# Designing a minibinder against a DKNYY family protein

The binder covers a surface made mostly of loops on a DKNYY family protein from Prevotellaceae, where exposed hydrophobic side chains lie among polar groups. All structures and binding effects here are computed, and none is measured.

Target, possibly one domain of the protein: MVAMMGITQLTNAQRYEIDHDRVYFDRELLKYADAHTFRDLGCGYAKDMYNVYMDGRVLENVDPASFRLKESTSWRNRKGINEPLSSIRGYYKTKFNVYYGDKKIDAVPGSFKELGGGYAKDAFNVFYYGEKIKGAMATSFKYKGNGYAEDSFDVYYRGKKIE

Starting binder, 66 residues in three helices: WSEQEIRGMEQTQEQMENMTISQAEKELRNLEQALANEKDEFVKSLTRPRISVAKLEIAKKKAKAQ

The predicted pose of the binder on its target:
Amino acid sequence: MVAMMGITQLTNAQRYEIDHDRVYFDRELLKYADAHTFRDLGCGYAKDMYNVYMDGRVLENVDPASFRLKESTSWRNRKGINEPLSSIRGYYKTKFNVYYGDKKIDAVPGSFKELGGGYAKDAFNVFYYGEKIKGAMATSFKYKGNGYAEDSFDVYYRGKKIE
Amino acid sequence: WSEQEIRGMEQTQEQMENMTISQAEKELRNLEQALANEKDEFVKSLTRPRISVAKLEIAKKKAKAQ
């Protein structure tokens, strides 16, 4: 007798796939996804530094810097747990410093505020995911949603001035 | 002035270096509005010197245009 088929039902539980600099959902290219920062959060959710996705669709007006799935101790929700939430950090400040993740950034805590969408500013500078945006005017800088921001002089997309 | 105040003043001067008079006046209005809307005294203390520098830079630009 041929060995009984030890065929486990090989199911691809991962619906998001990263291949070099491209990301796919159910084999369909996610045209705007950033493979280098892409994280599969489980339960059909994923995010990169620009967007949050649900079943391959970009969620409008959702801030990826602060988006998280709540950890669950429920047996029904154990499959949705990806990484410990403590390993996913956004902006935070102490009395003397401001950080993005584990990186200290050049921002003044007393004037620092998050704007949404990974954008933040203090009195002097504007940041996108902790990286200073050269030339952005902090005095008038505001987040418009979906990766777009502007100041009195220019428009920015994904932390870069649109030319 | 404190180190933070000086840094803000220098940054404002650098930002305005290549602005037209119209652009510089727009930024001055932005600074004045930021001061008027701000409730935190520390942030206000950083903004006031920047306003002073902006006014000086505009005056310099107007003098050169004569």
């Amino acid at each position: 007798m041929v060995a009984m088929m030890g065929i486990t039902q090989l199911t691809n539980a991962q619906r998001y796939e990263i291949d070099h600099d491209r990301v796919y959902f159910d084999r369909e290219l996610l045209k705007y996804a950033d493979a280098h920062t892409f994280r599969d959060l489980g339960c059909g959710y994923a995010k990169d530094m620009y967007n949050v996705y649900m079943d391959g669709r970009v969620l409008e007006n959702v801030d990826p810097a602060s988006f998280r799935l709540k950890e669950s101790t429920s047996w029904r929700n154990r499959k949705g747990i990806n990484e410990p939430l403590s390993s996913i950090r956004g902006y935070y400040k102490t009395k003397f410093n401001v950080y993005y993740g584990d990186k200290k950034i050049d921002a003044v805590p007393g004037s620092f505020k998050e704007l949404g969408g990974g954008y933040a500013k203090d009195a002097f500078n504007v940041f996108y995911y902790g990286e200073k945006i050269k030339g952005a005017m902090a005095t008038s800088f505001k987040y418009k949603g979906n990766g777009y921001a502007e100041d009195s002089f220019d428009v920015y997309y994904r932390g870069k001035k649109i030319e | 002035w404190s180190e933070q105040e000086i840094r803000g003043m220098e940054q404002t001067q650098e930002q305005m270096e290549n602005m037209t008079i119209s652009q510089a006046e727009k930024e001055l209005r932005n600074l004045e509005q930021a001061l008027a809307n701000e409730k935190d005294e520390f942030v206000k203390s950083l903004t006031r010197p920047r306003i002073s520098v902006a006014k000086l830079e505009i005056a310099k630009k107007k003098a050169k245009a004569q």

Each round alters the parent sequence, meaning the best design so far, and is compared with it. Substitutions are always in the binder.

## Round 1: Q4R

Q: What does Q4R do in helix 1?

A: It is predicted to improve binding and is carried forward. Q4 only grazes target V108 and F124, whereas R4 rests against V108 and forms a salt bridge with target D106. A polar link to this loop probably explains the gain, although binder Q11 stops packing against F124.

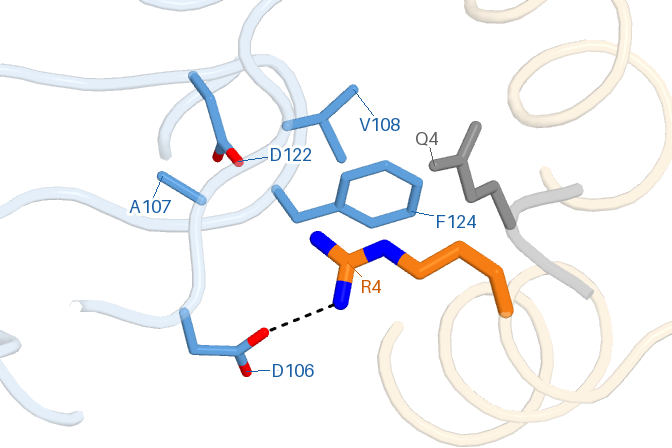
Q4R near target D106, V108 and F124, with the old side chain gray, the new one orange and target residues blue. Throughout, dashed lines are the polar contacts of just the one model drawn; only those that persist from model to model count as bonds in the text.

## Round 2: Q15R/L46I

Q: How does Q15R/L46I, in helices 1 and 3, fare?

A: The pair is predicted to be severely damaging. In the parent, Q15 lies against target M137 and L46 against target F124. The variant cannot be placed reliably, so neither the new charge nor the altered branching can be singled out.

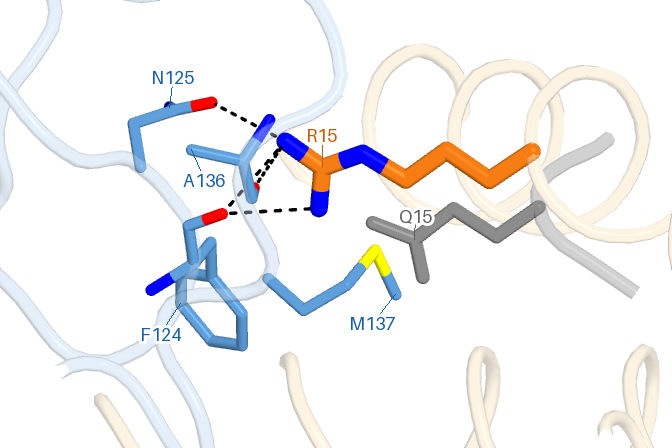
Q15R near target F124, N125, A136 and M137.

## Round 3: M9F/L31N

Q: What follows from M9F/L31N, in helices 1 and 2?

A: The variant is predicted to bind more tightly and becomes the parent. M9 has no lasting target contact, but F9 meets target F124, plausibly a favorable aromatic pairing. N31 keeps leucine's contact with target T139 and adds a hydrogen bond to it, while binder E27 loses its own. Binder R4 gains hydrogen bonds to target N97 and the F96 backbone. Neither substitution can be credited separately.

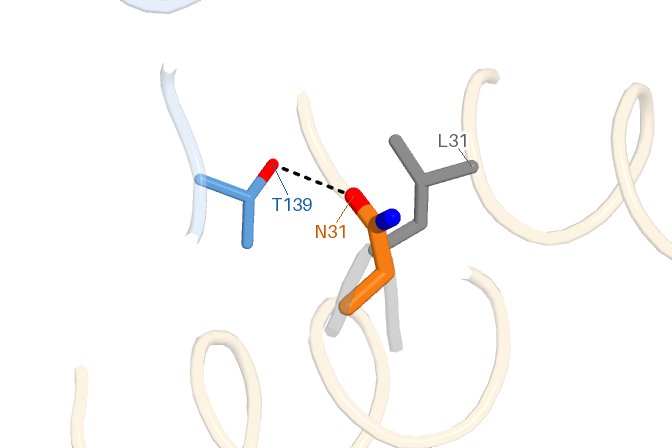
L31N beside target T139.

## Round 4: G8A/N31L

Q: What is the effect of G8A/N31L, in helices 1 and 2?

A: It is predicted to impair binding greatly. G8 brushes target F124, while A8 makes no steady contact. L31 still touches target T139, but the hydrogen bond passes back to binder E27. Binder R4 loses its bonds to target F96 and N97, perhaps because the added methyl disturbs helix 1.

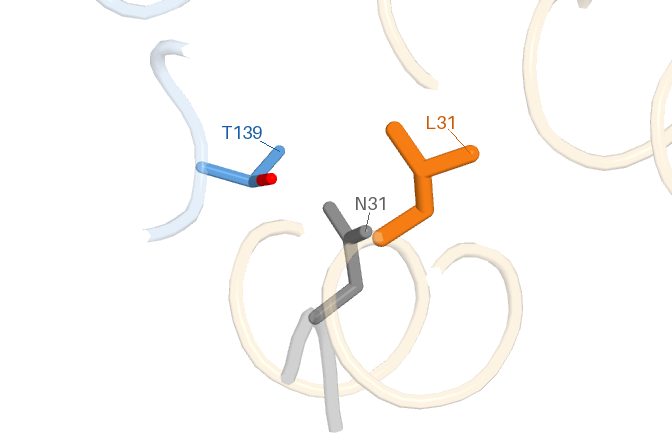
N31L beside target T139.

## Round 5: K64A

Q: Does K64A, late in helix 3, matter?

A: It is predicted to be neutral, and the parent stays. Neither side chain makes sustained contact with the target.

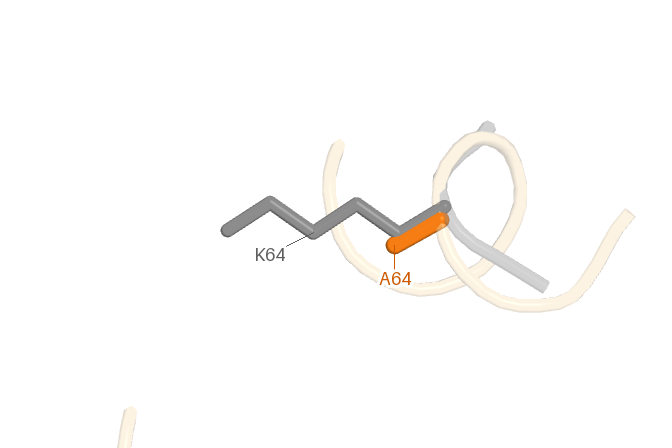
K64A, with no target residue close enough to draw.

## Round 6: N31L/R50Q

Q: How does N31L/R50Q, in helices 2 and 3, compare?

A: The pair is predicted to be beneficial and joins Q4R and M9F in the parent. Q50 keeps arginine's contact with target F124 but trades a hydrogen bond to target T139 for one to the target A123 backbone, which suits its amide. L31 touches T139 without asparagine's hydrogen bond, and binder E27 bonds there again. Because leucine is acceptable here, G8A becomes the likelier cause of round 4's loss.

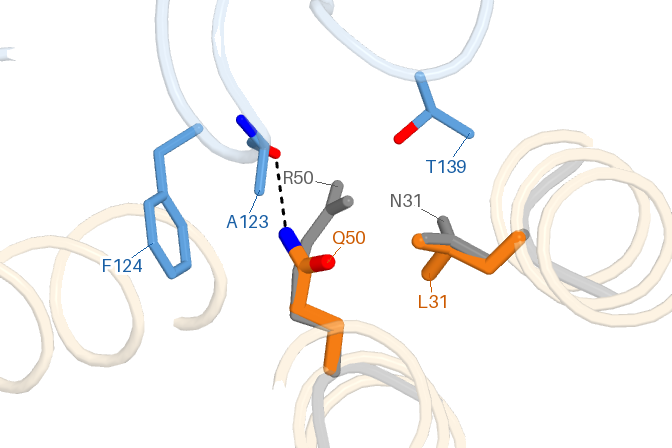
R50Q and N31L near target A123, F124 and T139.

## Round 7: E5P/E27D

Q: What happens with E5P/E27D, in helices 1 and 2?

A: The variant is predicted to bind far more weakly, and its placement is uncertain. In the parent, E5 touches target V108, while E27 contacts target M137 and hydrogen-bonds to T139. Proline may distort the helix, or aspartate may be too short.

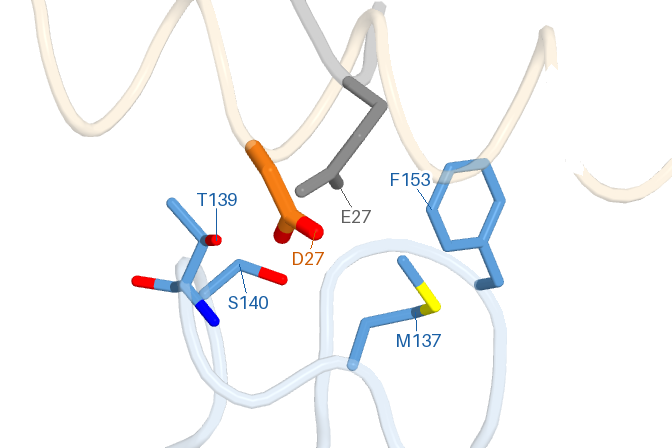
E27D laid onto the parent's pose, near target M137, T139, S140 and F153.

## Round 8: E5L/Q23K

Q: What about E5L/Q23K, in helices 1 and 2?

A: The pair is predicted to be tolerated without gain, so it is not kept. L5 adds target F124 to glutamate's V108 contact, and K23, like Q23, lies against target F153. However, binder M19 leaves F153 and binder K26 leaves target S152, so gains and losses may cancel.

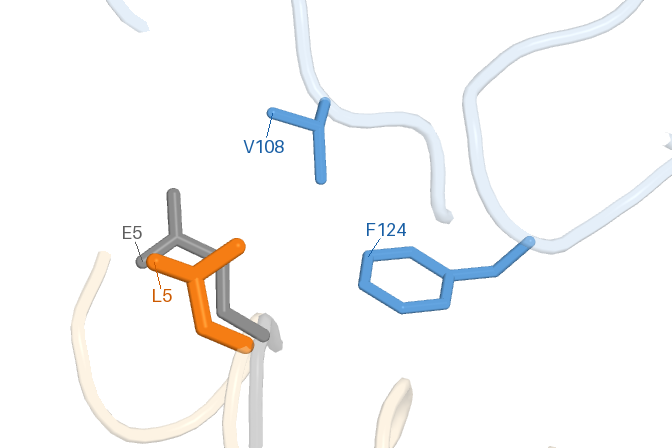
E5L near target V108 and F124.

## Round 9: R4N/Q50F

Q: What does R4N/Q50F do in helices 1 and 3?

A: It is predicted to be strongly deleterious, and no dependable binding position emerges. The parent's R4 bonds to target F96, N97, D106 and A107, and its Q50 to the target A123 backbone. Asparagine lacks arginine's reach and charge, while phenylalanine's ring cannot replace the amide's hydrogen bond.

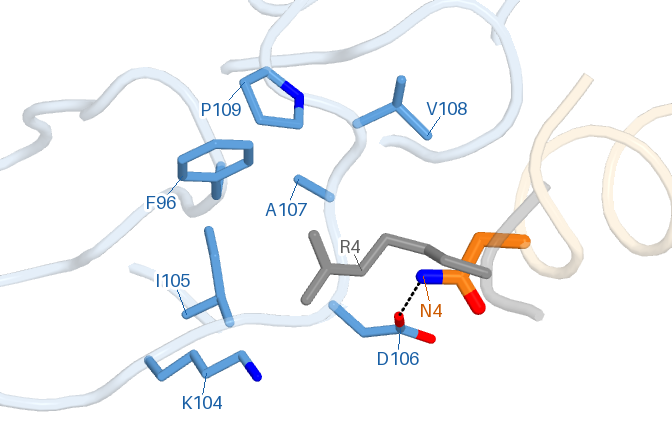
R4N near target F96, D106, A107 and V108.

## Round 10: G8P

Q: How does G8P, in helix 1, fare?

A: It is predicted to impair binding. P8 presses against target F124, which glycine only skims, and the binder shifts. Binder Q11 gains a hydrogen bond to target K132, but binder R4 loses those to target F96, N97 and A107. Proline's bulk or rigid backbone probably unseats the helix.

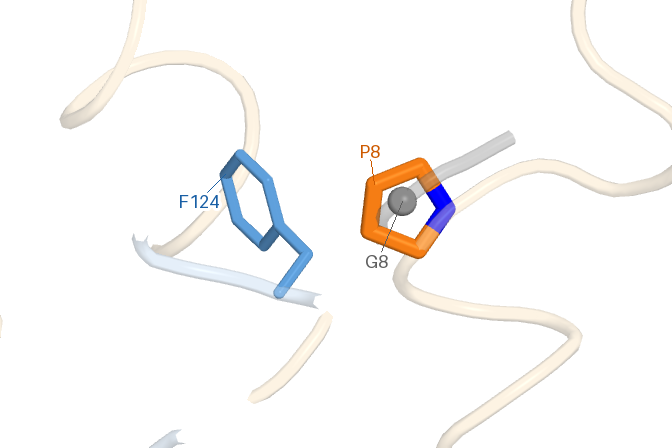
G8P beside target F124.

## Round 11: E5D/Q23K

Q: What comes of E5D/Q23K, in helices 1 and 2?

A: The pair is predicted to be neutral, leaving the parent in place. The shorter D5 loosens glutamate's contact with target V108 and only grazes F124. K23 retains the contact with target F153, and binder M19 and K26 lose the same contacts as in round 8. Position 5 appears to need neither charge nor close packing.

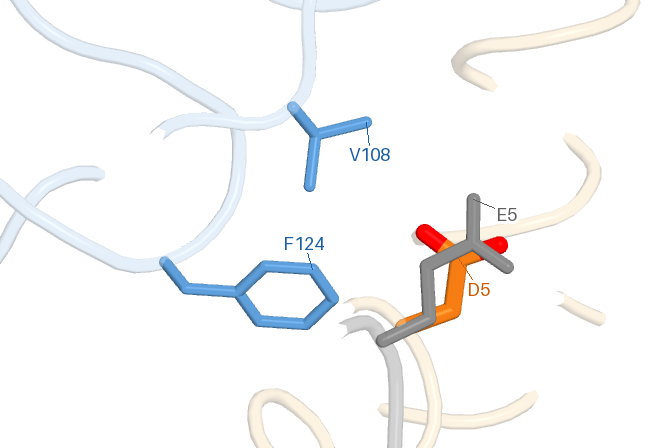
E5D near target V108 and F124.

## Round 12: R4N

Q: What does R4N do alone in helix 1?

A: It is predicted to be tolerated, with no gain, and R4 stays. Of arginine's contacts, N4 retains only the hydrogen bond to the target A107 backbone. The contacts do not explain why losing the D106 salt bridge costs so little. Round 9's loss now points to Q50F, alone or in combination.

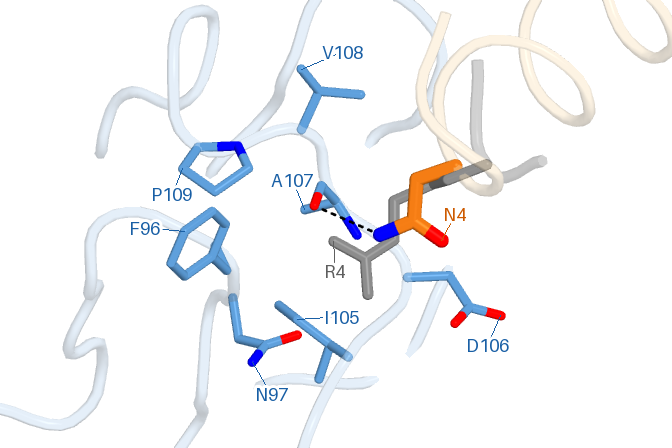
R4N near target N97, D106, A107 and V108.

## Round 13: T12S/L46F

Q: How does T12S/L46F, in helices 1 and 3, compare?

A: The variant is predicted to bind much more weakly. S12, like T12, just brushes target F124. F46 contacts F124, whereas L46 rests on target A123. Binder Q50 loses its bond to A123 and binder F42 leaves target V108, suggesting that the larger ring displaces helix 3, though T12S may contribute.

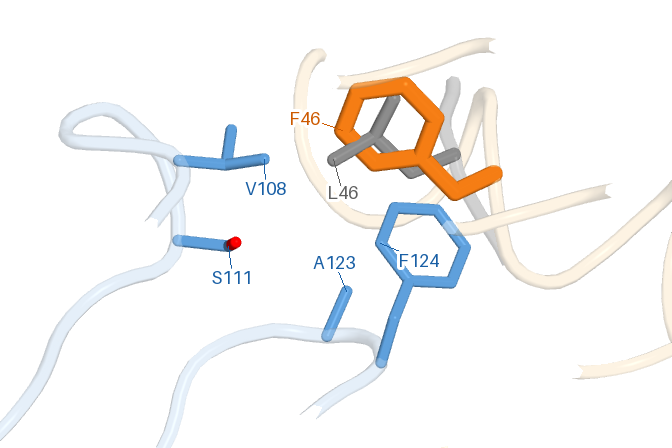
L46F near target V108, S111, A123 and F124.

## Round 14: M19I/E27P

Q: What follows from M19I/E27P, in a loop and helix 2?

A: The pair is predicted to be highly damaging, and the complex cannot be modelled reliably. The parent's M19 spans target M137 and F153, while E27 touches M137 and bonds to target T139. Proline cannot make that side-chain bond and may kink the helix; isoleucine may also fit poorly.

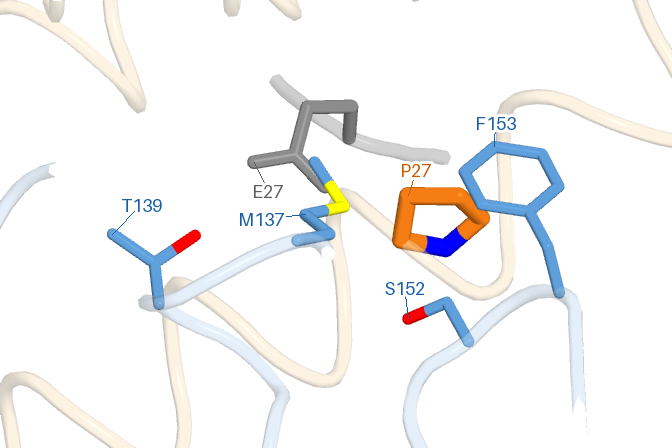
E27P near target M137, T139, S152 and F153.

## Round 15: G8D/N30Y

Q: What is the effect of G8D/N30Y, in helices 1 and 2?

A: It is predicted to impair binding sharply. D8 sets a charge against target F124, which glycine scarcely touches, and binder R4 loses its bonds to target F96 and N97. N30 contacts target T139 and hydrogen-bonds to S152, whereas the bulkier Y30 lies against target S140 instead. Either substitution could be responsible.

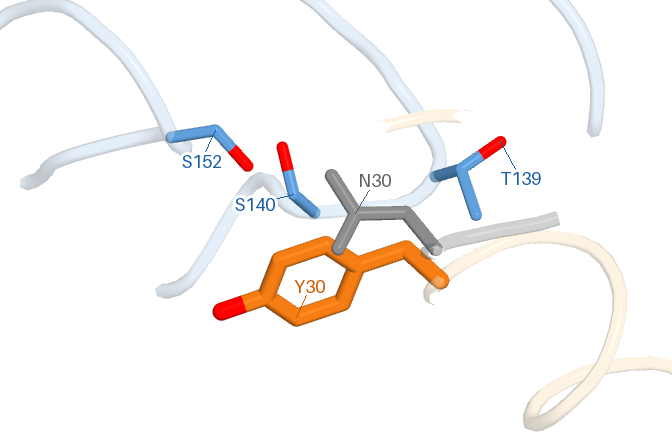
N30Y near target T139, S140 and S152.

## Round 16: G8A/L31K

Q: What happens with G8A/L31K, in helices 1 and 2?

A: The variant is predicted to bind far more weakly and has no trustworthy placement. In the parent, G8 skims target F124 and L31 rests against target T139. G8A is suspect again, but lysine's charge may also be unwelcome.

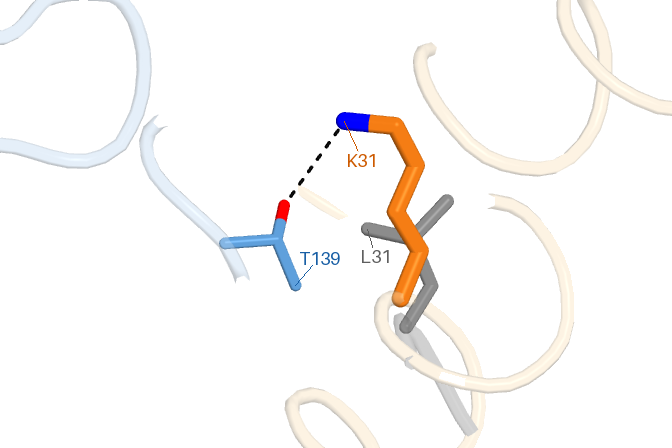
L31K beside target T139.

## The final design

The best design comes from round 6. It differs from the start by Q4R/M9F/R50Q, with L31 restored, and is predicted to bind far more tightly, with a confidently modelled interface.

Final sequence: WSEREIRGFEQTQEQMENMTISQAEKELRNLEQALANEKDEFVKSLTRPQISVAKLEIAKKKAKAQ

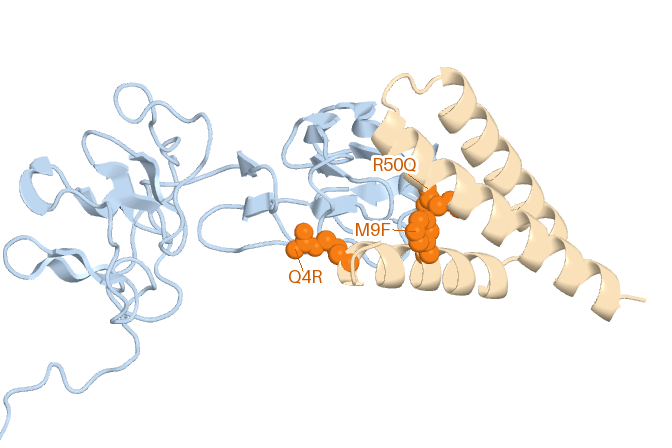
The final complex, with the target pale blue, the binder pale orange and side chains that differ from the start as orange spheres.

## What this target wants

The predictions favor surrounding target F124 with an aromatic ring at binder position 9, leucine at 46 and glutamine at 50, which also bonds to the neighboring backbone. Toward the target's D106 loop, position 4 favors a hydrogen-bonding side chain: arginine, though asparagine does about as well in the final design.

Binder E27 and N30 provide polar partners for target T139 and S152, and position 31 accepts leucine or asparagine. Binder R7, Q11, F42 and V43 also line the interface but are never varied. Positions 5, 23 and 64 allow some freedom.

The predictions favor keeping glycine at position 8 and avoiding proline in the contacting helices. They also discourage large aromatic rings at 30, 46 and 50, although that evidence comes only from paired substitutions.